The target is a xylose isomerase-like TIM barrel domain-containing protein.

Target sequence: MTPLDGLSFQLYSARMLEPLETQFELLAGLGYRKVEPFGGLLNEPDRLKGLLEHHGIAAPTSHVGLDRLRADPVATVKLCRDLGVGTIYAPAPPLGEREGGEAEWKAIGQELNRIGRVVTGEGLTFGWHNHHWEYGRAADGRRFLDIMLQEAPDILWEADLAWIVRGGADPAAEVRRYAGRVKAVHVKDIAPVGECLDEDGWADPGHGVLDWGKLLPVLQEIGVTLFVAEHDKPNDVARFARRAFATVSSWR

Starting minibinder sequence: MKIVLFEQFHELNEIFLKSKTYEEFDKEYNKLLSKYPEDDKNRIKLEKVFKELVEKYGKDLKKWIEKFMNFVSDRLFEDEYKEYQ

Computed backbone of the complex, before any changes:
């Protein structure tokens, strides 16, 4: 099994390439066999399912907003299962909930624990996807990420490696601390200082400053099997998709 | 010279973590900003966000510990995160 066998694509990165059918034509043509949907695409599930089936592309994971999971987690699991999703990741607290401190992040973790039990009881797995804001700290110095994941000990963590760097932490060290809970990562990169300014300083995977030669052995050691390509603001979606594919293809 | 918000946000977080008093933070913060023109759009945005932080939570760095990452980042990067819903 090579990292390419576990390559997936976060569809959020192609959102500016309309319509959705064009995104799938691009990805299928490049050789992608897996995608990761996000909340907006789940509002038209028959359309998404049709494209997955037409192109022979699987959706082993999906991002689902916390508001949707709160409203009806059982219905959400049923919808995701119908698409072939095996793992649901919540990517963020709703806007306004991130400004809290220790008590609020602890409460988020407690809620994720409850939601995770429902998702697991319905036959799927559940986890959290980080950004940089989880690396904020309580007054005693503990990071909100740790507070949250301690309250929800049975959920997975889809580690976004570039967001860990932007949170001020070492991605290799962080994923090792949670070995056994990290099965998927977002493969994302950061441009050298002063470059890619129109893309918020993000880079295509392998074209930035992250040391993939050092990261990949750690990811394989801890059992990561899904490598989800992402770029939050590509000015050329096809370039990003092509380069991410080529980079992961080069990994052994 | 241009500000890449995530780069300067990282630098400002490091300044915050190393600073013991608001005065120490403010000195290093102004030193960092002085590298960029006063009319730089991102410098203006940073200045607005930190003014709001001071107005809401005062000049006590202990009160900033839980807010710095999230209050500041939410206001700097609001547009990028509106679509996660």
């Amino acid at each position: 099994m090579t990292p390419l066998d576990g390559l997936s694509f976060q569809l959020y990165s192609a959102r500016m390439l309309e319509p959705l059918e064009t995104q799938f034509e691009l990805l299928a043509g490049l050789g992608y066999r897996k995608v990761e949907p996000f909340g907006g695409l789940l509002n038209e599930p028959d359309r998404l399912k049709g494209l997955l089936e037409h192109h022979g592309i699987a959706a082993p994971t999906s991002h689902v907003g916390l508001d949707r999971l709160r409203a009806d987690p059982v219905a959400t699991v049923k919808l995701c299962r119908d698409l072939g999703v095996g793992t649901i990741y919540a990517p963020a607290p709703p806007l306004g909930e991130r400004e809290g401190g220790e008590a609020e992040w602890k409460a988020i973790g407690q809620e994720l624990n409850r939601i995770g039990r429902v998702v697991t009881g319905e036959g799927l797995t559940f986890g959290w996807h980080n950004h940089h804001w989880e690396y904020g700290r309580a007054a005693d110095g503990r990071r909100f990420l740790d507070i949250m994941l301690q309250e929800a000990p049975d959920i997975l963590w889809e580690a976004d490696l570039a967001w860990i760097v932007r949170g001020g932490a070492d991605p290799a060290a962080e994923v090792r601390r949670y070995a056994g809970r990290v099965k998927a990562v977002h493969v994302k990169d950061i441009a050298p200082v002063g470059e890619c300014l129109d893309e918020d300083g993000w880079a295509d995977p392998g074209h930035g400053v992250l040391d993939w030669g050092k990261l990949l052995p750690v990811l394989q050691e801890i059992g990561v099997t899904l490598f989800v390509a992402e770029h939050d603001k590509p000015n050329d979606v096809a370039r990003f998709a092509r380069r991410a594919f080529a980079t992961v293809s080069s990994w052994r | 010279m241009k500000i890449v918000l995530f780069e300067q946000f990282h630098e400002l977080n490091e300044i915050f973590l190393k600073s013991k008093t608001y005065e120490e933070f403010d000195k290093e913060y102004n030193k960092l900003l002085s590298k960029y023109p006063e009319d730089d759009k991102n410098r203006i945005k940073l200045e607005k966000v930190f003014k709001e932080l001071v107005e809401k939570y005062g000049k006590d760095l202990k009160k900033w510990i839980e807010k710095f990452m999230n209050f500041v980042s939410d206001r700097l990067f609001e547009d990028e995160y509106k679509e996660y819903q």

Every structure and outcome here is a computed prediction, not a laboratory measurement.

## Trial 1: Phe71

Does Phe71→Val make the starting binder stickier to the target? No, it is predicted to be less sticky. Phe71, in the binder's fourth helix, only grazes target Glu99, so contacts hardly explain the loss. The valine variant has no reliable pose; perhaps this small, branched residue supports the helix poorly.

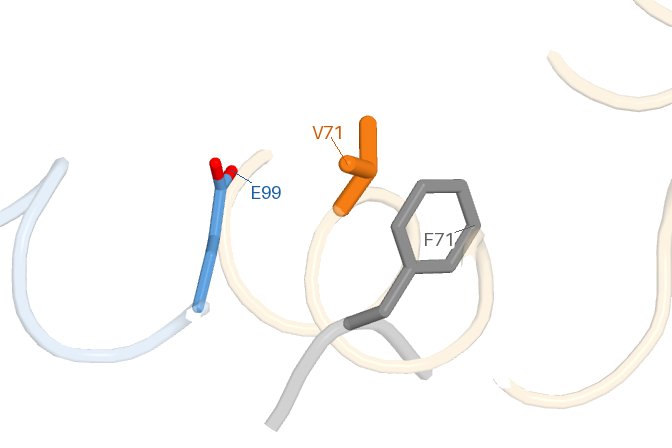
Phe71→Val beside target Glu99, with the old side chain gray, the new one orange and the target residue blue. The close-ups each come from a single predicted structure, whose polar contacts are dashed; the text goes by what most predictions agree on, which may be fewer bonds.

## Trial 2: Glu66

Were the binder to carry Glu66→Arg, how would it fare? Likely worse than the start, still the best design so far. Glu66, in helix 4, rests against target Gly101, Ala138 and Phe144 and hydrogen-bonds to the backbone of Glu102 and Ala139. Arginine might seem a better neighbor for acidic Glu102, but it leaves the pose uncertain, suggesting that fit outweighs charge here.

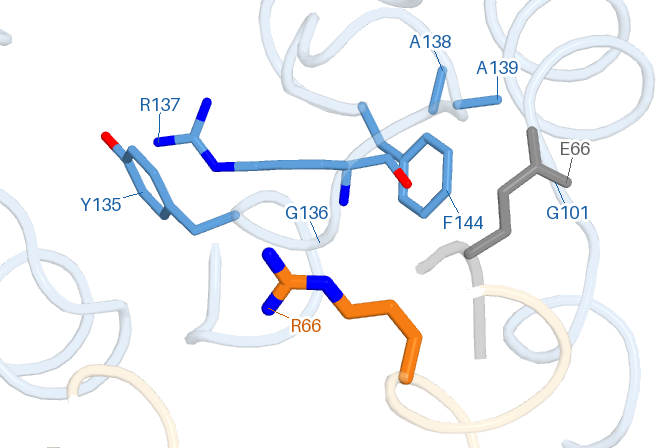
Glu66→Arg, laid onto the earlier pose, near target Gly101, Ala138, Ala139 and Phe144.

## Trial 3: Asp74

What impact does Asp74→Leu have on binding strength? Predicted strength is about unchanged, and aspartate stays. In helix 4, Asp74 forms a salt bridge with target Arg98 but also lies near the like charge of Glu99. Leucine removes both attraction and repulsion, which may cancel, although its own contacts cannot be placed with confidence.

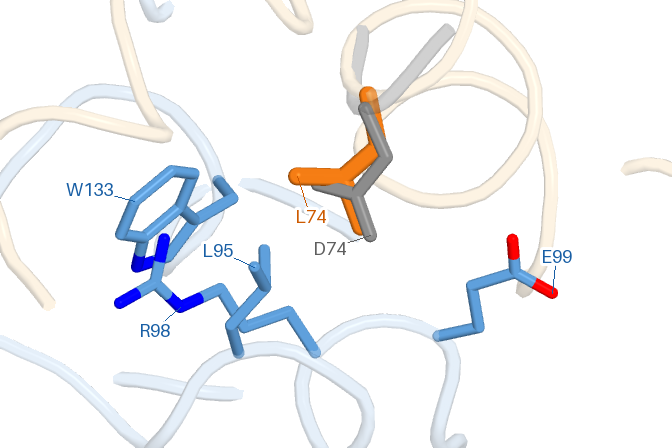
Asp74→Leu among target Leu95, Arg98, Glu99 and Trp133.

## Trial 4: Met69

Is Met69→Leu harmful or helpful? Harmful, according to the prediction. Met69 extends from helix 4 to nestle against target His132, Trp133, Tyr135 and Gly136. Leucine is also hydrophobic, yet gives no dependable pose. Its branched shape may fit this loop less well than flexible methionine does.

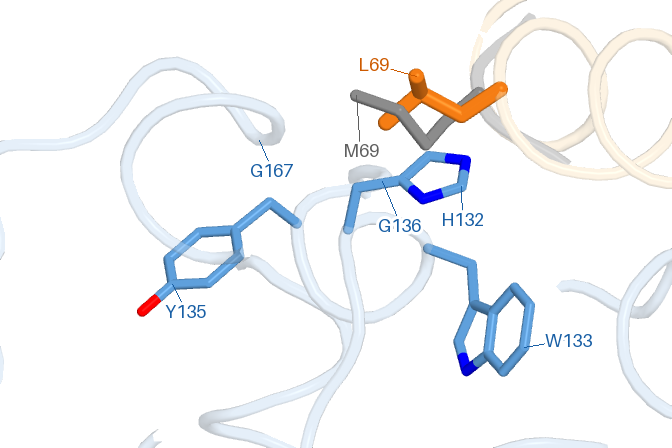
Met69→Leu beside target His132, Trp133, Tyr135 and Gly136.

## Trial 5: Tyr84

Assume Tyr84→Gln is introduced: is binding predicted to drop? Yes, it is. Tyr84, in the binder's tail, lies against target Tyr12 and His131 and hydrogen-bonds to the latter. Glutamine can also form hydrogen bonds, but the variant's placement is uncertain, hinting that the aromatic surface matters.

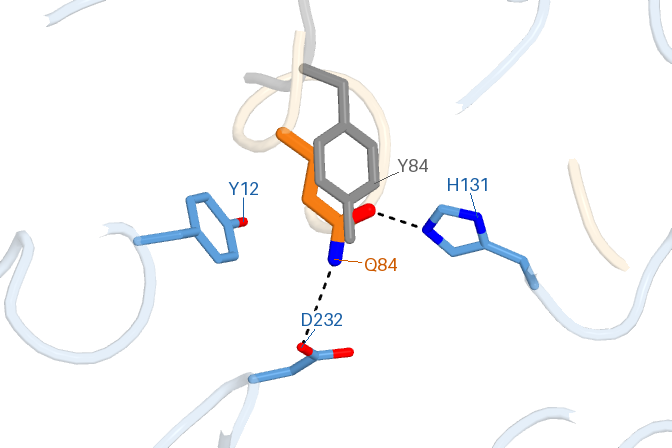
Tyr84→Gln near target Tyr12, His131 and Asp232.

## Trial 6: Phe9

Does Phe9→Ile make the binder stickier? No, it is modelled as less sticky. Phe9, in helix 1, makes only glancing contact with target His132, and the variant has no trustworthy pose. The contacts leave this result unexplained.

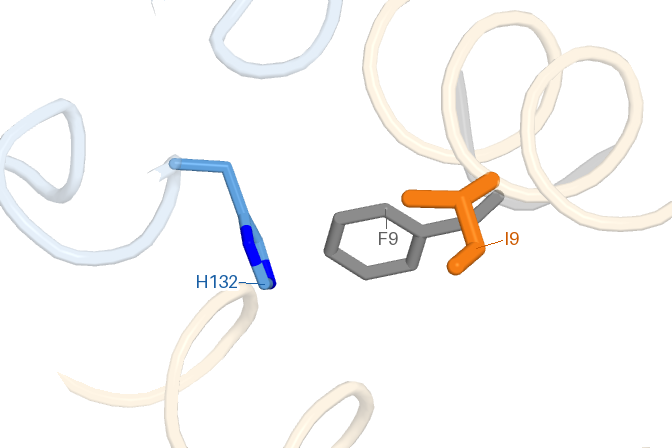
Phe9→Ile, laid onto the earlier pose, near target His132.

## Trial 7: Glu66

How would a binder carrying Glu66→Ala fare? Likely worse than the best design so far. Alanine removes the negative charge near target Glu102, but its methyl group cannot reproduce glutamate's hydrogen bonds to the target backbone. No clear pose emerges, and the lost bonds and packing plausibly cost more than the charge relief gains.

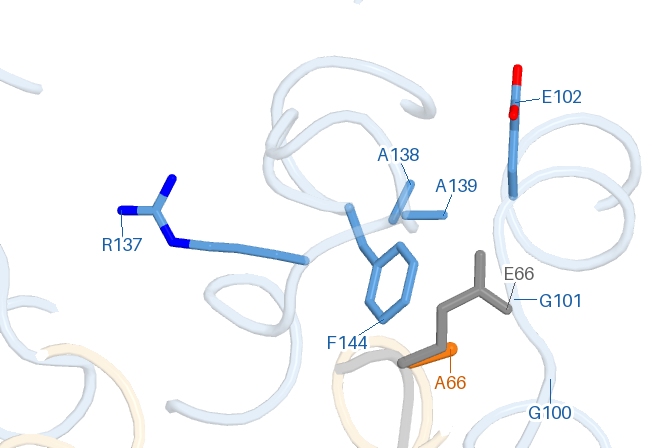
Glu66→Ala among target Gly101, Glu102, Ala139 and Phe144.

## Trial 8: Phe77

How does Phe77→Met affect binding strength? Computed strength decreases. Phe77, in helix 4, merely brushes target His132, and the methionine variant cannot be placed reliably. The ring may brace the binder itself, but the contacts offer no explanation.

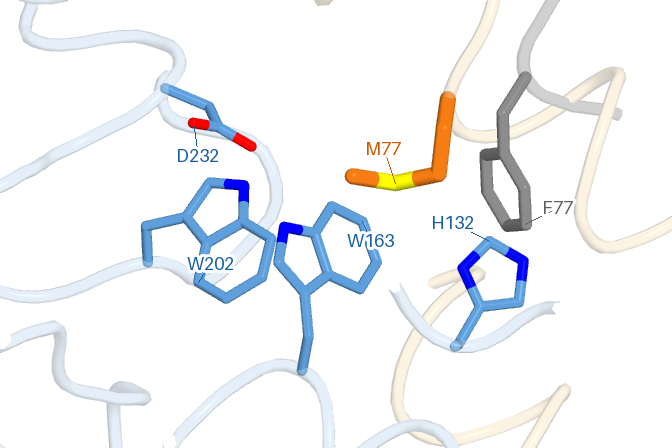
Phe77→Met, laid onto the earlier pose, near target His132, Trp163, Trp202 and Asp232.

## Trial 9: Ile65

Is Ile65→Pro harmful or helpful? It is predicted to be harmful. Binder Ile65 only skims target Arg137, Ala138 and Ala139, and with proline the pose is in doubt. Proline lacks a backbone hydrogen-bond donor and may distort helix 4 right beside the binder's Glu66.

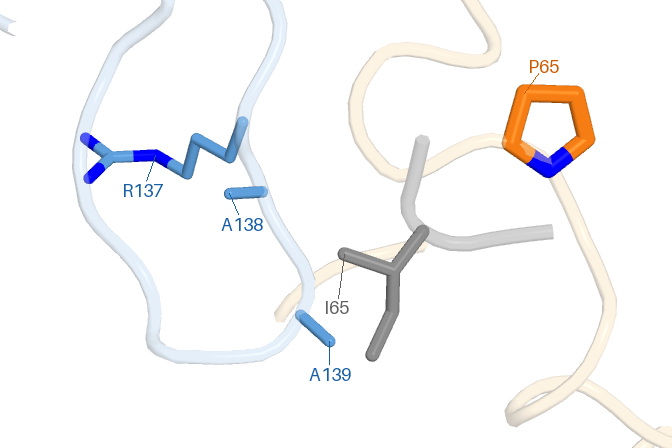
Ile65→Pro, laid onto the earlier pose, beside target Arg137, Ala138 and Ala139.

## Trial 10: Glu66

With Glu66→Asp introduced, is binding expected to drop? Yes, a drop is predicted, and the pose is unsettled. Aspartate keeps the charge but is one carbon shorter, so it may not reach the backbone of target Glu102 and Ala139. Together with arginine and alanine, it suggests that this site favors both glutamate's length and its carboxylate.

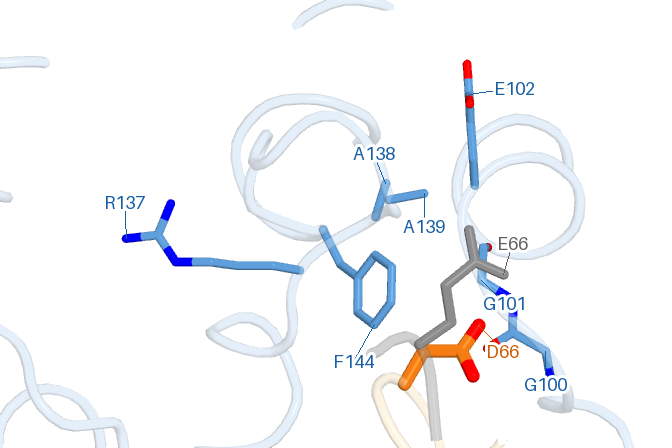
Glu66→Asp among target Gly101, Glu102, Ala139 and Phe144.

## Trial 11: Met69

Does Met69→His make the binder stickier? Yes, far stickier in the prediction, and this becomes the best design so far. Histidine keeps the packing against target His132, Tyr135 and Gly136, though not Trp133, and the whole pose shifts. Binder His10 now meets target Gly167, and binder Asp74 hydrogen-bonds to target Trp133.

In exchange, binder Val4 and Asn70 stop packing against target Leu197 and Arg98, respectively, and binder Glu7 loses its hydrogen bond to target Gly194. A flat, polar ring may suit this loop better than methionine or leucine, with some of the benefit coming from the new seating.

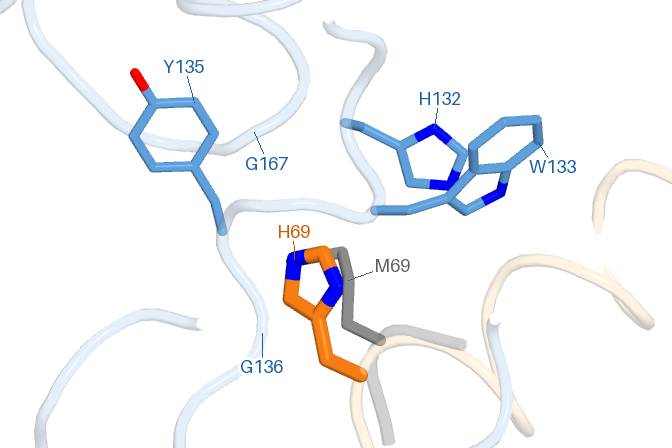
Met69→His beside target His132, Trp133, Tyr135, Gly136 and Gly167.

## Trial 12: Asn70

Were the binder also to carry Asn70→Ile, how would it fare? Likely far worse than the best design so far. Asn70, in helix 4, hydrogen-bonds to the backbone of target Arg98 and Trp133 and leans on Trp133. Isoleucine's side chain cannot make such bonds, which probably explains both the large loss and the lack of a credible pose.

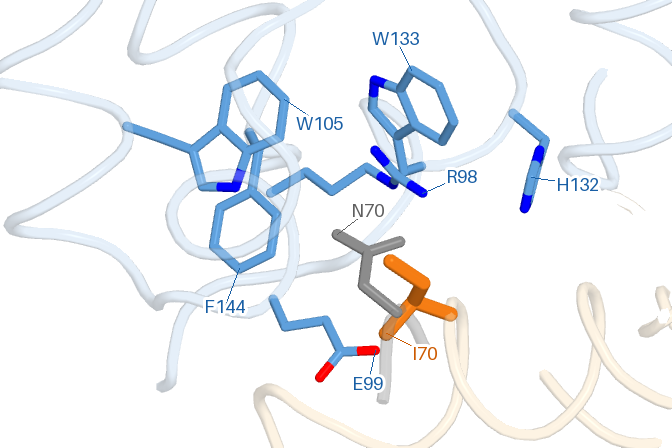
Asn70→Ile among target Arg98, Glu99, Trp105 and Trp133.

## Trial 13: Glu80

What does Glu80→Gln do to binding strength? Predicted strength increases, and the replacement is kept. Glu80, late in helix 4, has no stable target contact, whereas glutamine settles against target Asp200. Removing the negative charge probably permits this approach. Binder Ser73 and Asp74 also gain packing against target His132 and Leu95, respectively, and binder Glu83 hydrogen-bonds to target Tyr12.

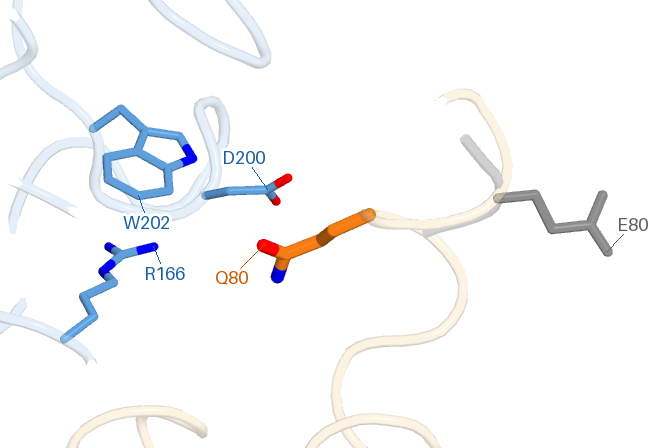
Glu80→Gln, with the old binder laid onto the new pose, near target Arg166, Asp200 and Trp202.

## Trial 14: Ile65

Is Ile65→Val harmful or helpful? Neither, by prediction, so isoleucine stays. Both side chains rest on target Ala139, suggesting that isoleucine's extra carbon adds little. Binder Glu83 loses its hydrogen bond to target Tyr12 and its packing against target Arg15 without evident cost.

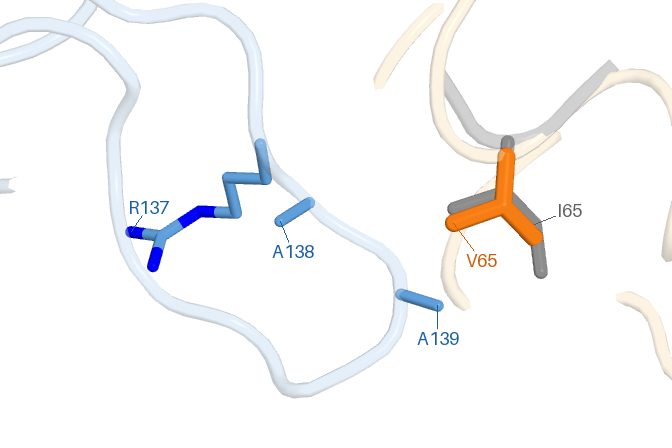
Ile65→Val beside target Arg137, Ala138 and Ala139.

## Trial 15: Phe6

Assume Phe6→Trp is introduced: is binding predicted to drop? No, it is predicted to rise, and tryptophan is carried forward. In helix 1, Phe6 lies against target Trp163 and Arg166; the larger ring keeps both and also reaches His132. Binder His69 gains a hydrogen bond to the backbone of target His132 and packing against Trp133 and Gly167. This snugger fit seems to outweigh losing binder Asp74's contact with target Leu95 and binder Glu83's hydrogen bond to target Tyr12.

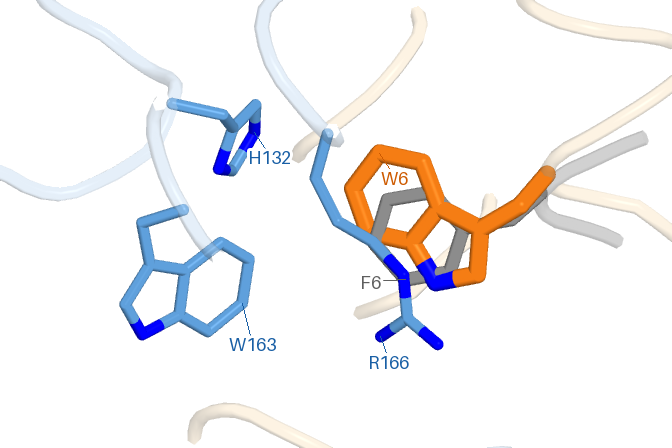
Phe6→Trp against target His132, Trp163 and Arg166.

## Trial 16: Ser73

Does Ser73→His make the binder stickier? No, it is predicted to be far less sticky. Ser73, in helix 4, touches and hydrogen-bonds to target His132; histidine does the same and also reaches Trp163. Binder Lys56 gains a salt bridge with target Glu99, and binder Asp74 gains contacts with target His132 and Trp133.

However, binder Trp6, Glu66 and His69 lose interactions with target His132, Ala139 and Trp133, respectively. The added bulk may dislodge contacts worth more than those it creates.

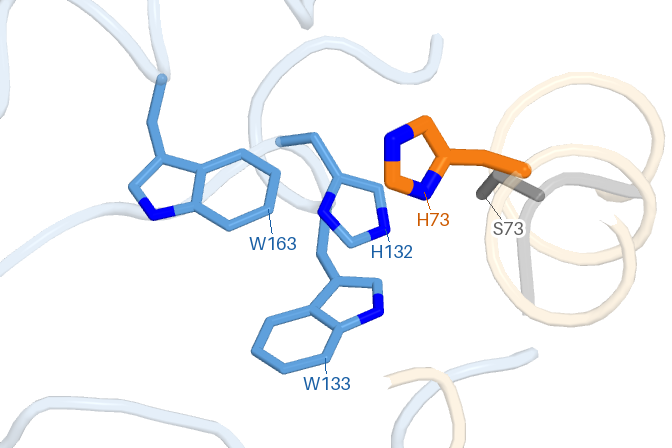
Ser73→His beside target His132, Trp133 and Trp163.

## Trial 17: Tyr81

How would the binder fare with Tyr81→Met? Likely on par with the best design so far, so tyrosine stays. At this helix 4 position, methionine preserves the packing against target His132 and Trp133 but gives up the hydrogen bond to His132. Binder His69, Asn70 and Ser73 also lose some packing, perhaps offset by a new hydrogen bond from the backbone of binder Tyr84 to target Arg98.

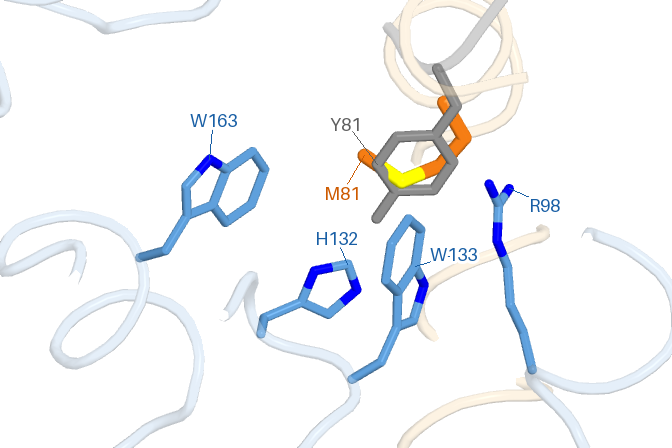
Tyr81→Met near target Arg98, His132, Trp133 and Trp163.

## The best design and what the target favors

The best design overall carries Phe6→Trp/Met69→His/Glu80→Gln and is predicted to bind far better than the start.

Final sequence: MKIVLWEQFHELNEIFLKSKTYEEFDKEYNKLLSKYPEDDKNRIKLEKVFKELVEKYGKDLKKWIEKFHNFVSDRLFEDQYKEYQ

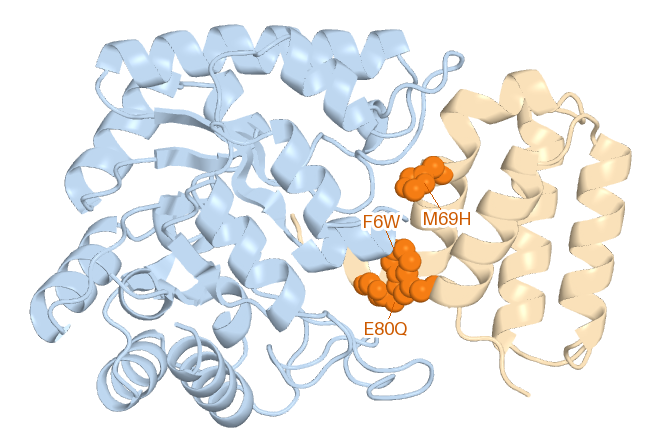
The final complex, with the target pale blue, the binder pale orange and the side chains of Phe6→Trp/Met69→His/Glu80→Gln as orange spheres.

The predictions favor a binder whose fourth helix presents well-fitted polar side chains: glutamate at 66 and asparagine at 70 to bond with the target backbone, histidine at 69 against the target loop from His132 to Gly136, and a small serine at 73. They also favor large aromatics, with tryptophan at 6 against target Trp163 and tyrosine at 84 against target Tyr12, plus neutral glutamine at 80 beside target Asp200.

Binder positions 65, 74 and 81 tolerate valine, leucine and methionine, respectively. The predictions argue against proline at 65, a shorter or positive side chain at 66, branched hydrophobic residues at 69 or 70, and bulk at 73. They also favor keeping the phenylalanines at 9, 71 and 77, however little these touch the target.